Q: The target is a nucleotidyltransferase domain-containing protein from Marivirga, and the binder is an antibody Fv. What surface does it cover?

Target: MDRENRNNKGTDIQNALNIAKKYRDVVSDLPHFNELWLFGSFVRGDFHKDSDLDIAVIFDNYQSKMDIQLELMRLRRNIDSRIEPHPFRKVEFNSYNPLIDEIKKYGKVIS

Starting Fv: VH: DVQLQESGPGLVKPSQSLSLTCSVTGYSISEPRILSWIRQFPGNKLEWMGYIYTELLTNFNPSLKSRFSITRDTSKNQFFLKLNSVTTEDTATYYCTRTQNRHKYILFWGQGTSVTVSS VL: DIQLTQTTSSLSASLGDRVTISCRASQDADNRLNWYQQKPDGTVKLLIYYASNLHSGVPSRFTASGSGRDYSLAISNLEQEDIATYFCQQYWSLTWTFGGGTKLEIK

The predicted pose of the binder on its target:
């Protein structure tokens, strides 16, 4: 049980990293894209098949969060429907905020 | 190879609208990319005018605000510049461009089309 | 908006020289700065992206550096083909802007 669960979690983590990299490659063509982070249940180790893949997408700037959110949701459709994108402006991502602090402490930047 | 080619009138009268076409070959513009118009004034100064990525994701230079728009026709593989109420200060060489990369550098430039605004 | 100032509008140098072209931003551009070469025929080519990265196929005698507000392009061992106007461009702000250009001539 412990060895099999550890192997399944390792495979699930690697699969999610691969999904995040595919998503990064697609969203990096968006205007003003800066960087992308994987966070949430993934990095806490409680990820399962029904879990969202929480992905922070950092932009240098944008005009409308709603319009960016809609495009981010569109771009996941050919990759994985579990992707839950969270857009941030860079200035917002550099500010003090408990969610942002959690992402930076425990999240994984996807290069 | 991706190629961009500008076309349109070389001469426009003041107060009229300038319309230019960028014809794209080598890829389908239905695949979203950053498609821009950039102009170069006499004296060589460059001005980015704006981009279209999708109809919901556009960005235009505030100096041009309500006068300027970019539209696309994906069935013709073309995108367009429209600039209303032109003056002689709009005399320039107009380039269409494409950007596809995370560092927003411009690899694909059209050859440019000269537009003079004169009576 | 971020204005980019290239204080040297034209520059004259000899073959084999090293020259440096400066670009100063009105505020921190966080390395979101690219360099272009425009030949006399109007052809524009990318040289440097993200402040210091040499684009594929550009000769290694082109180098660039900088951060924050201050950026520079250096050209060593000048060749005749380097006769051009050089532009910096920032993409940090929503309004993308270019420097005024630096025209390089070989005397």
């Amino acid at each position: 049980m412990d060895r099999e669960n550890r192997n399944n979690k390792g495979t699930d983590i690697q699969n999610a990293l691969n999904i995040a990299k595919k998503y990064r490659d697609v969203v990096s063509d968006l205007p003003h894209f800066n960087e992308l982070w994987l966070f949430g249940s993934f990095v806490r180790g409680d990820f399962h098949k029904d879990s969202d893949l929480d992905i922070a997408v950092i932009f240098d700037n944008y005009q409308s969060k709603m319009d960016i959110q809609l495009e981010l949701m569109r771009l996941r459709r050919n990759i994985d429907s579990r992707i839950e994108p969270h857009p941030f402006r860079k200035v917002e991502f550099n500010s003090y905020n408990p969610l942002i602090d959690e992402i930076k402490k425990y999240g994984k930047v996807i290069s | 190879d991706v190629q961009l080619q500008e076309s349109g009138p070389g001469l426009v009268k003041p107060s009229q609208s300038l319309s230019l076409t960028c014809s794209v070959t080598g890829y389908s513009i239905s695949e979203p990319r950053i498609l821009s118009w950039i102009r170069q004034f006499p004296g060589n100064k460059l001005e980015w005018m704006g981009y279209i990525y999708t109809e919901l994701l556009t960005n235009f230079n505030p100096s041009l605000k309500s006068r300027f728009s970019i539209t696309r026709d994906t069935s013709k593989n073309q995108f367009f510049l429209k600039l209303n109420s032109v003056t002689t200060e709009d005399t320039a060489t107009y380039y269409c461009t494409r950007t596809q990369n995370r560092h927003k550098y411009i690899l694909f430039w059209g050859q440019g089309t000269s537009v003079t605004v004169s009576s | 908006d971020i204005q980019l100032t290239q204080t040297t509008s034209s520059l004259s140098a000899s073959l084999g020289d090293r020259v440096t072209i400066s670009c100063r931003a009105s505020q921190d551009a966080d390395n979101r700065l690219n360099w272009y070469q425009q030949k006399p025929d109007g052809t524009v080519k990318l040289l440097i992206y993200y402040a210091s990265n040499l684009h594929s196929g550009v000769p290694s005698r082109f180098t660039a550096s900088g951060s924050g507000r201050d950026y520079s392009l250096a050209i060593s061992n000048l060749e005749q083909e380097d006769i051009a106007t050089y532009f910096c461009q920032q993409y940090w702000s929503l309004t993308w802007t270019f420097g005024g250009g630096t025209k390089l001539e070989i005397k």

A: Mainly two loops and their neighboring helices, around D29 to N34 and D60 to E71, plus K90. Target residues have no prefix, while H: and L: mark the antibody's heavy and light chains, each numbered sequentially. All structures and binding outcomes here are computed, not measured.

Q: The first round is H:T54N/H:H103D. H:T54 grazes E71, and H:H103 has no steady contact. Is predicted binding preserved?

A: Preserved and greatly improved, so this becomes the running best. H:N54 hydrogen-bonds to E71, H:L56 now rests on D67, and H:D103 finds no steady partner. The amide probably suits the carboxylate, though neither substitution is tested alone.

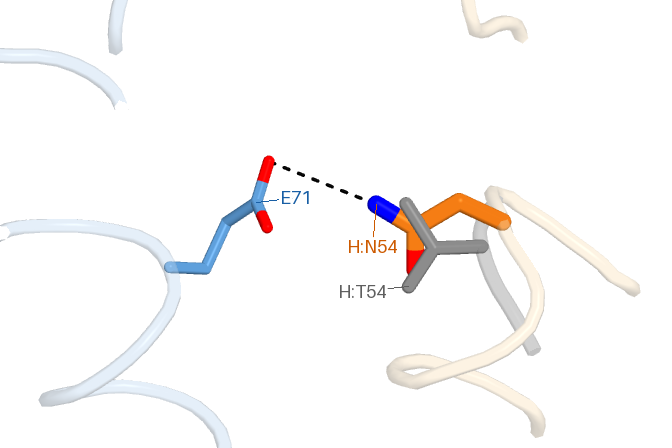
H:T54N beside E71, with the old side chain gray, the new one orange and target residues blue. The close-ups each come from a single predicted structure, whose polar contacts are dashed; the text goes by what most predictions agree on, which may be fewer bonds.

Q: H:Y53 lies against D29, L30 and P31, and H:L56 against D67. Is H:Y53L/H:L56N predicted to improve on the running best?

A: No, it is a large step backward, with no reliable pose. Losing the broad ring, the leucine's packing or both may be responsible.

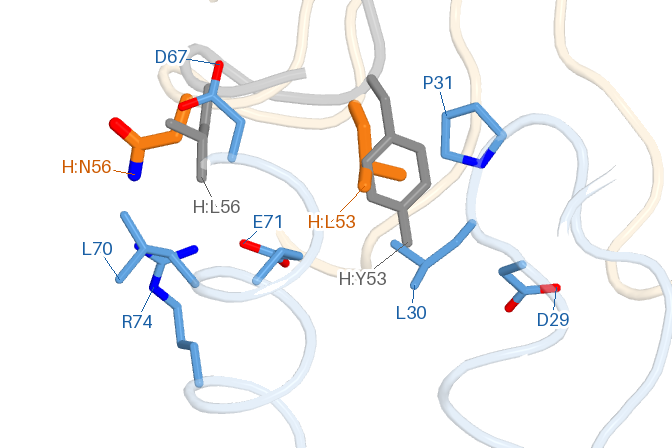
H:Y53L/H:L56N near D29, L30, P31 and D67.

Q: H:Q100 has no steady target contact. Can H:Q100N be regarded as beneficial?

A: No, it is predicted to be inconsequential and is not kept. The shorter amide also lacks a steady contact, and a new hydrogen bond from H:N101 to the D29 backbone brings no clear gain.

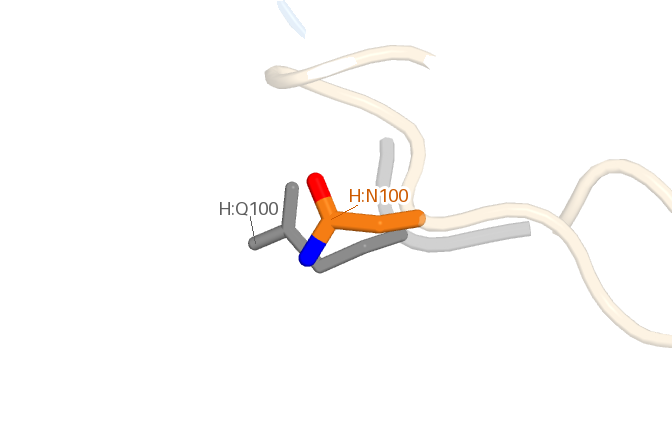
H:Q100N, with no target residue close enough to draw.

Q: H:Y51 packs against P31 and H32 and hydrogen-bonds to H32, while L:R32 forms a salt bridge with D60. Does binding survive H:Y51I/L:R32L?

A: Predicted binding falls sharply, and the pose is uncertain. Neither aliphatic replacement can supply the former polar interaction, so either could be at fault.

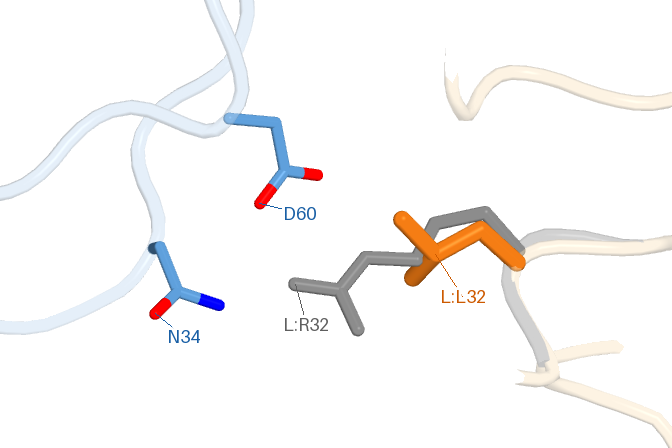
L:R32L near N34 and D60, with the variant laid onto the earlier pose.

Q: L:L94 nestles against H32, N61, Y62 and Q63. Is L:L94N an improvement?

A: No, it is predicted to be far worse, with no dependable pose. Asparagine is similar in size but polar, suggesting that this spot relies on leucine's nonpolar packing.

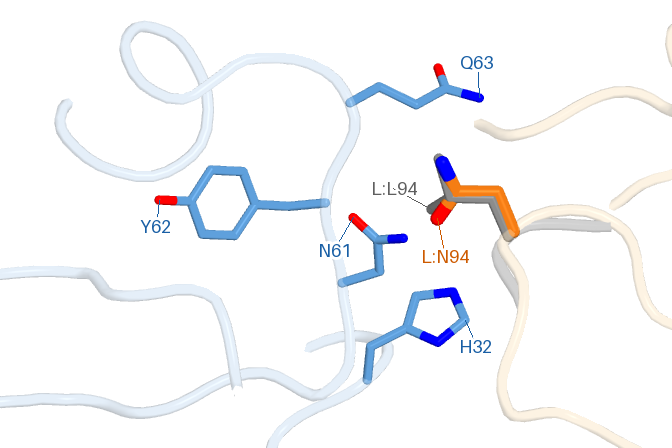
L:L94N among H32, N61, Y62 and Q63.

Q: Can L:L94D, replacing that same leucine, be considered beneficial?

A: No, it is strongly detrimental in the prediction, and no convincing pose emerges. Stripping water from a carboxylate is probably costly here, particularly with the acidic D60 in the same loop.

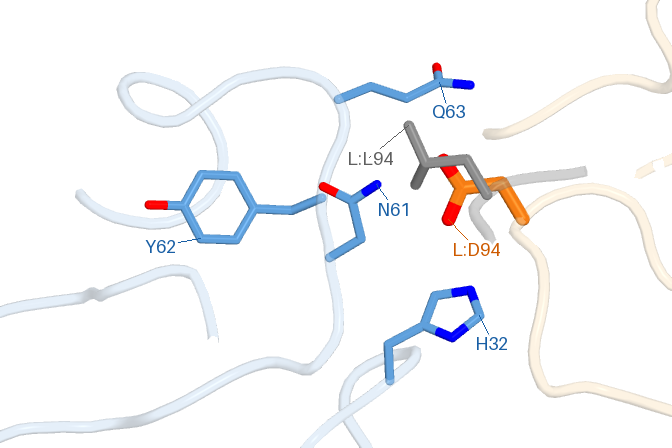
L:L94D among H32, N61, Y62 and Q63.

Q: Is binding preserved with H:Y51S, at the tyrosine touching P31 and H32?

A: No, it is predicted to drop steeply, leaving the pose unresolved. Serine keeps a hydroxyl but presumably lacks the reach and surface that the ring provides.

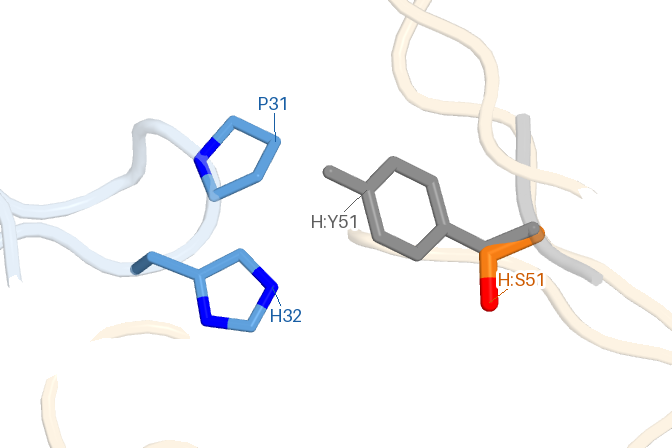
H:Y51S beside P31 and H32.

Q: H:I34 touches P31, and H:N101 touches D29. Does H:I34V/H:N101H improve on the running best?

A: Yes, it is a predicted improvement and is carried forward. H:V34 still meets P31, while H:H101 both touches and hydrogen-bonds to D29. H:R33 gains a salt bridge with D29 and H:Y53 reaches E71, although H:R102 loses a hydrogen bond to S28. Better pairing with D29 may explain the gain, but the substitutions cannot be separated.

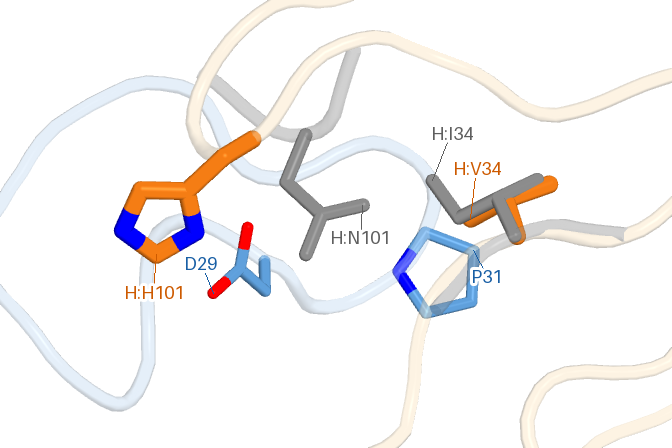
H:I34V/H:N101H near P31 and D29, with the old binder laid onto the new pose.

Q: L:Y91 only brushes D60. Is L:Y91K beneficial?

A: Yes, it is predicted to help, and it joins the running best. The lysine likewise only brushes D60, while L:W92 gains contact with V91. A positive charge may suit this acidic neighborhood, but the contacts do not clearly explain the result.

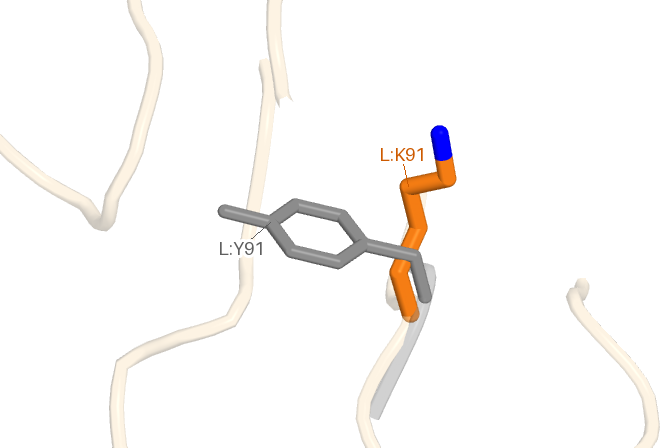
L:Y91K, with no target residue near enough to show.

Q: H:Y51 meets P31 and H32, and L:L94 spans H32 and N61 to Q63. Is binding preserved in H:Y51F/L:L94V?

A: No, the computed binding is much reduced. Both replacements lose H32 while keeping their other partners, and H:N59 gains a hydrogen bond to Q63. The missing hydroxyl and shorter branch probably leave H32 poorly held, though their shares are unknown.

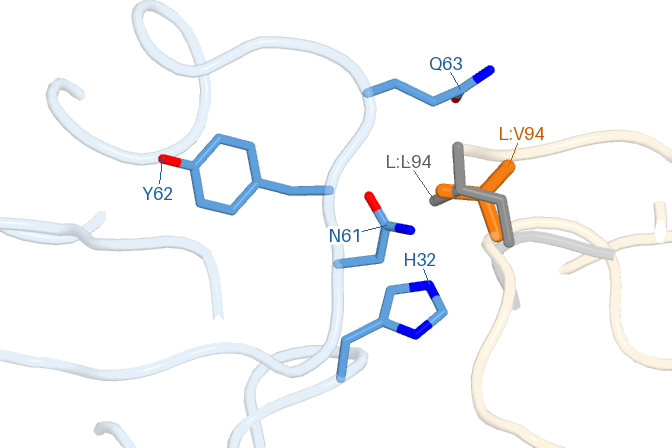
L:L94V with H32, N61, Y62 and Q63.

Q: H:L57 sits against D67, I68 and E71. L:R32 pairs with D60, close to the like-charged K90. Is H:L57Y/L:R32T an improvement?

A: No, it is a major predicted setback, without a trustworthy pose. Tyrosine may crowd the helix, and threonine cannot form the salt bridge.

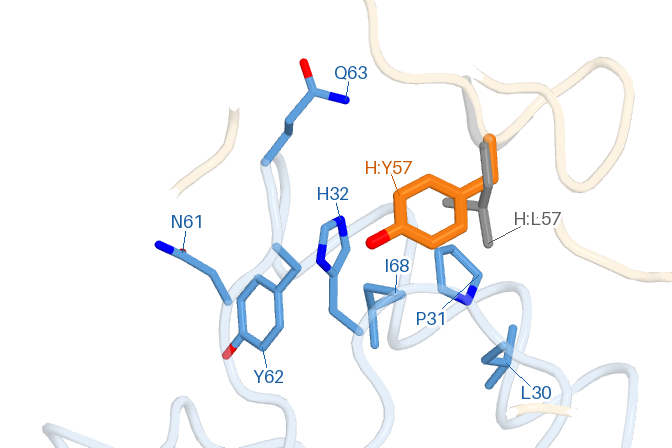
H:L57Y near P31, Y62 and I68, with the variant laid onto the earlier pose.

Q: H:P32 skims D29, and H:Y53 covers D29, L30, P31 and E71. Can H:P32H/H:Y53M be regarded as beneficial?

A: No, it is predicted to be very harmful, and the pose is indeterminate. Flexible methionine may substitute poorly for a flat ring, and removing proline may loosen the binder's loop.

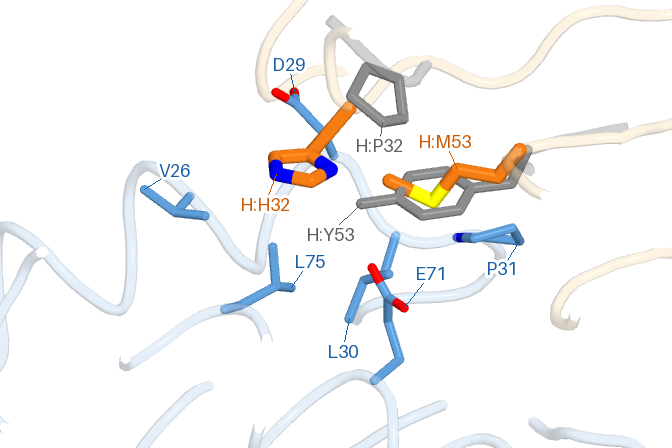
H:P32H/H:Y53M near D29, L30, P31 and E71.

Q: Does H:L57I, at the leucine against D67, I68 and E71, preserve binding?

A: Yes, predicted binding is essentially preserved, and the running best stands. Isoleucine keeps E71 and trades D67 and I68 for P31, while H:Y53 gains a hydrogen bond to E71. A similar nonpolar volume seems sufficient.

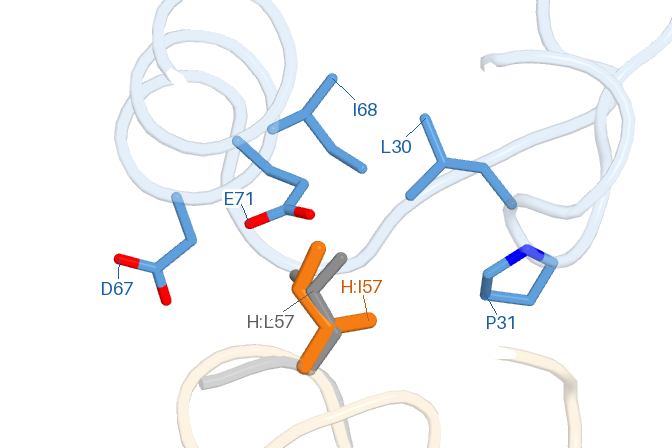
H:L57I among L30, P31, D67, I68 and E71.

Q: H:Y51 holds P31 and H32, while H:K104 lies along F33 and hydrogen-bonds to its backbone. Is H:Y51G/H:K104N an improvement?

A: No, it is predicted to be much worse. H:G51 has no steady contact, while H:N104 touches P31 and hydrogen-bonds to the backbone of S28, L30 and H32. Those bonds probably cannot offset the missing tyrosine, and the effect of H:K104N alone is unknown.

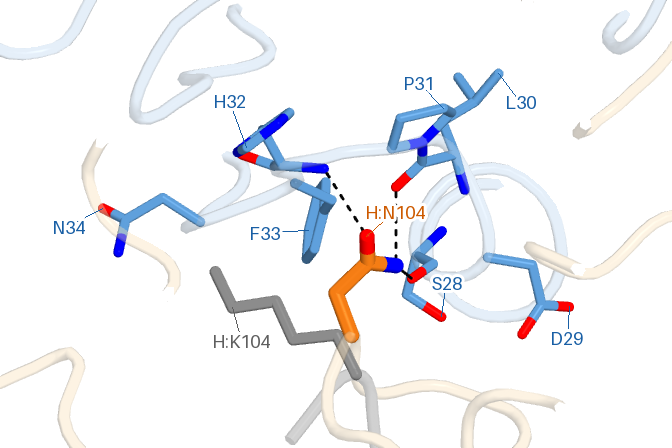
H:K104N beside the target stretch from S28 to N34.

Q: H:Y53 spans D29 to P31 and E71, and L:R32 pairs with D60. Is H:Y53L/L:R32K beneficial?

A: No, the predicted loss is large. Lysine keeps the salt bridge, but leucine retains only P31. H:Y51 loses H32, H:H101 stops packing against D29, and L:D30 comes close to the like-charged D60. New contacts from H:R102 to S28 and H:D103 to the H32 backbone do not compensate. The lost ring is a plausible but unisolated cause.

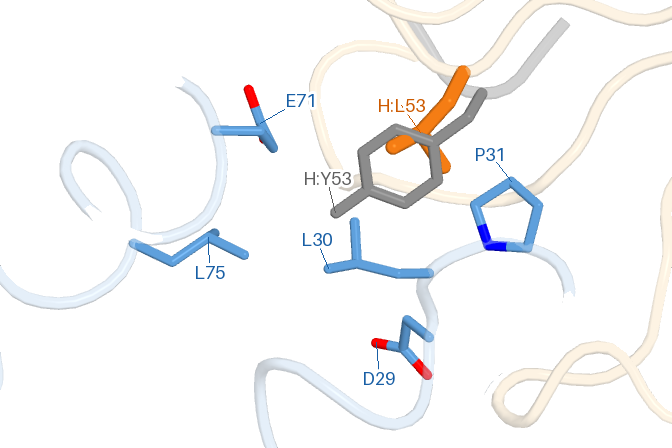
H:Y53L near D29, L30, P31, E71 and L75.

Q: L:S93 grazes H32, and L:L94 fits against H32 and N61 to Q63. Is binding preserved in L:S93N/L:L94Y?

A: No, it is predicted to weaken greatly. L:N93 only skims H32 and N61. L:Y94 hydrogen-bonds to N61 and the Y62 backbone but loses H32, and L:W92 loses V91. Despite further hydrogen bonds to E71 and Q63 from the heavy chain, the larger ring may disturb the fit.

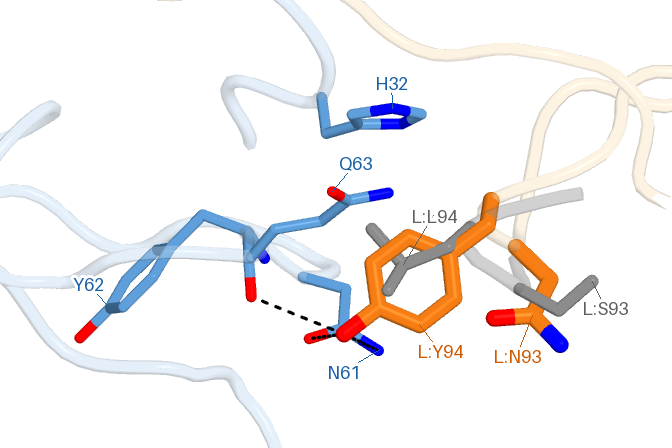
L:S93N/L:L94Y with H32, N61, Y62 and Q63.

Q: Which design is best overall?

A: The one carrying H:I34V/H:T54N/H:N101H/H:H103D/L:Y91K. It has a confidently modelled interface and is predicted to bind far better than the start.

Its sequence is: VH: DVQLQESGPGLVKPSQSLSLTCSVTGYSISEPRVLSWIRQFPGNKLEWMGYIYNELLTNFNPSLKSRFSITRDTSKNQFFLKLNSVTTEDTATYYCTRTQHRDKYILFWGQGTSVTVSS VL: DIQLTQTTSSLSASLGDRVTISCRASQDADNRLNWYQQKPDGTVKLLIYYASNLHSGVPSRFTASGSGRDYSLAISNLEQEDIATYFCQQKWSLTWTFGGGTKLEIK

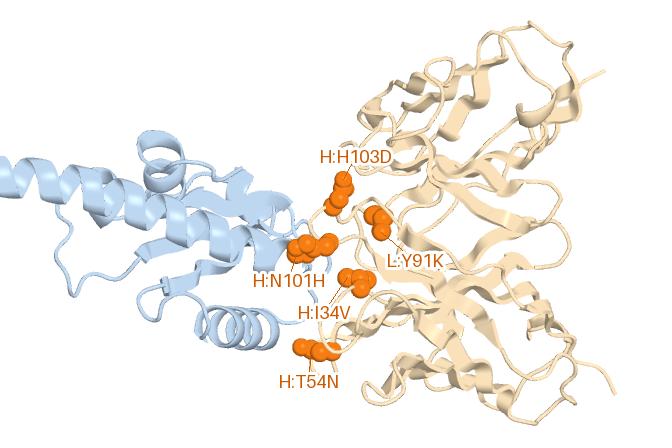
The final complex, with the target pale blue, the binder pale orange and side chains that differ from the start as orange spheres.

Q: What does this target want from a binder?

A: The predictions favor a close fit around P31 and H32, with tyrosine's ring and hydroxyl at H:Y51 and a nonpolar leucine at L:L94. Single substitutions support those two positions most directly. The ring at H:Y53 also appears important, although it is only changed alongside other residues, and H:L57 accepts leucine or isoleucine.

Around that core, the favored design meets acidic residues with hydrogen-bond donors and positive charges: H:N54 at E71, H:H101 and H:R33 at D29, H:R102 at D25, and L:R32 at D60. Lysine is preferred to tyrosine at L:K91, for less certain reasons. The predictions argue against shrinking the tyrosines, putting polar side chains in place of L:L94, or giving up packing on H32 in exchange for extra hydrogen bonds.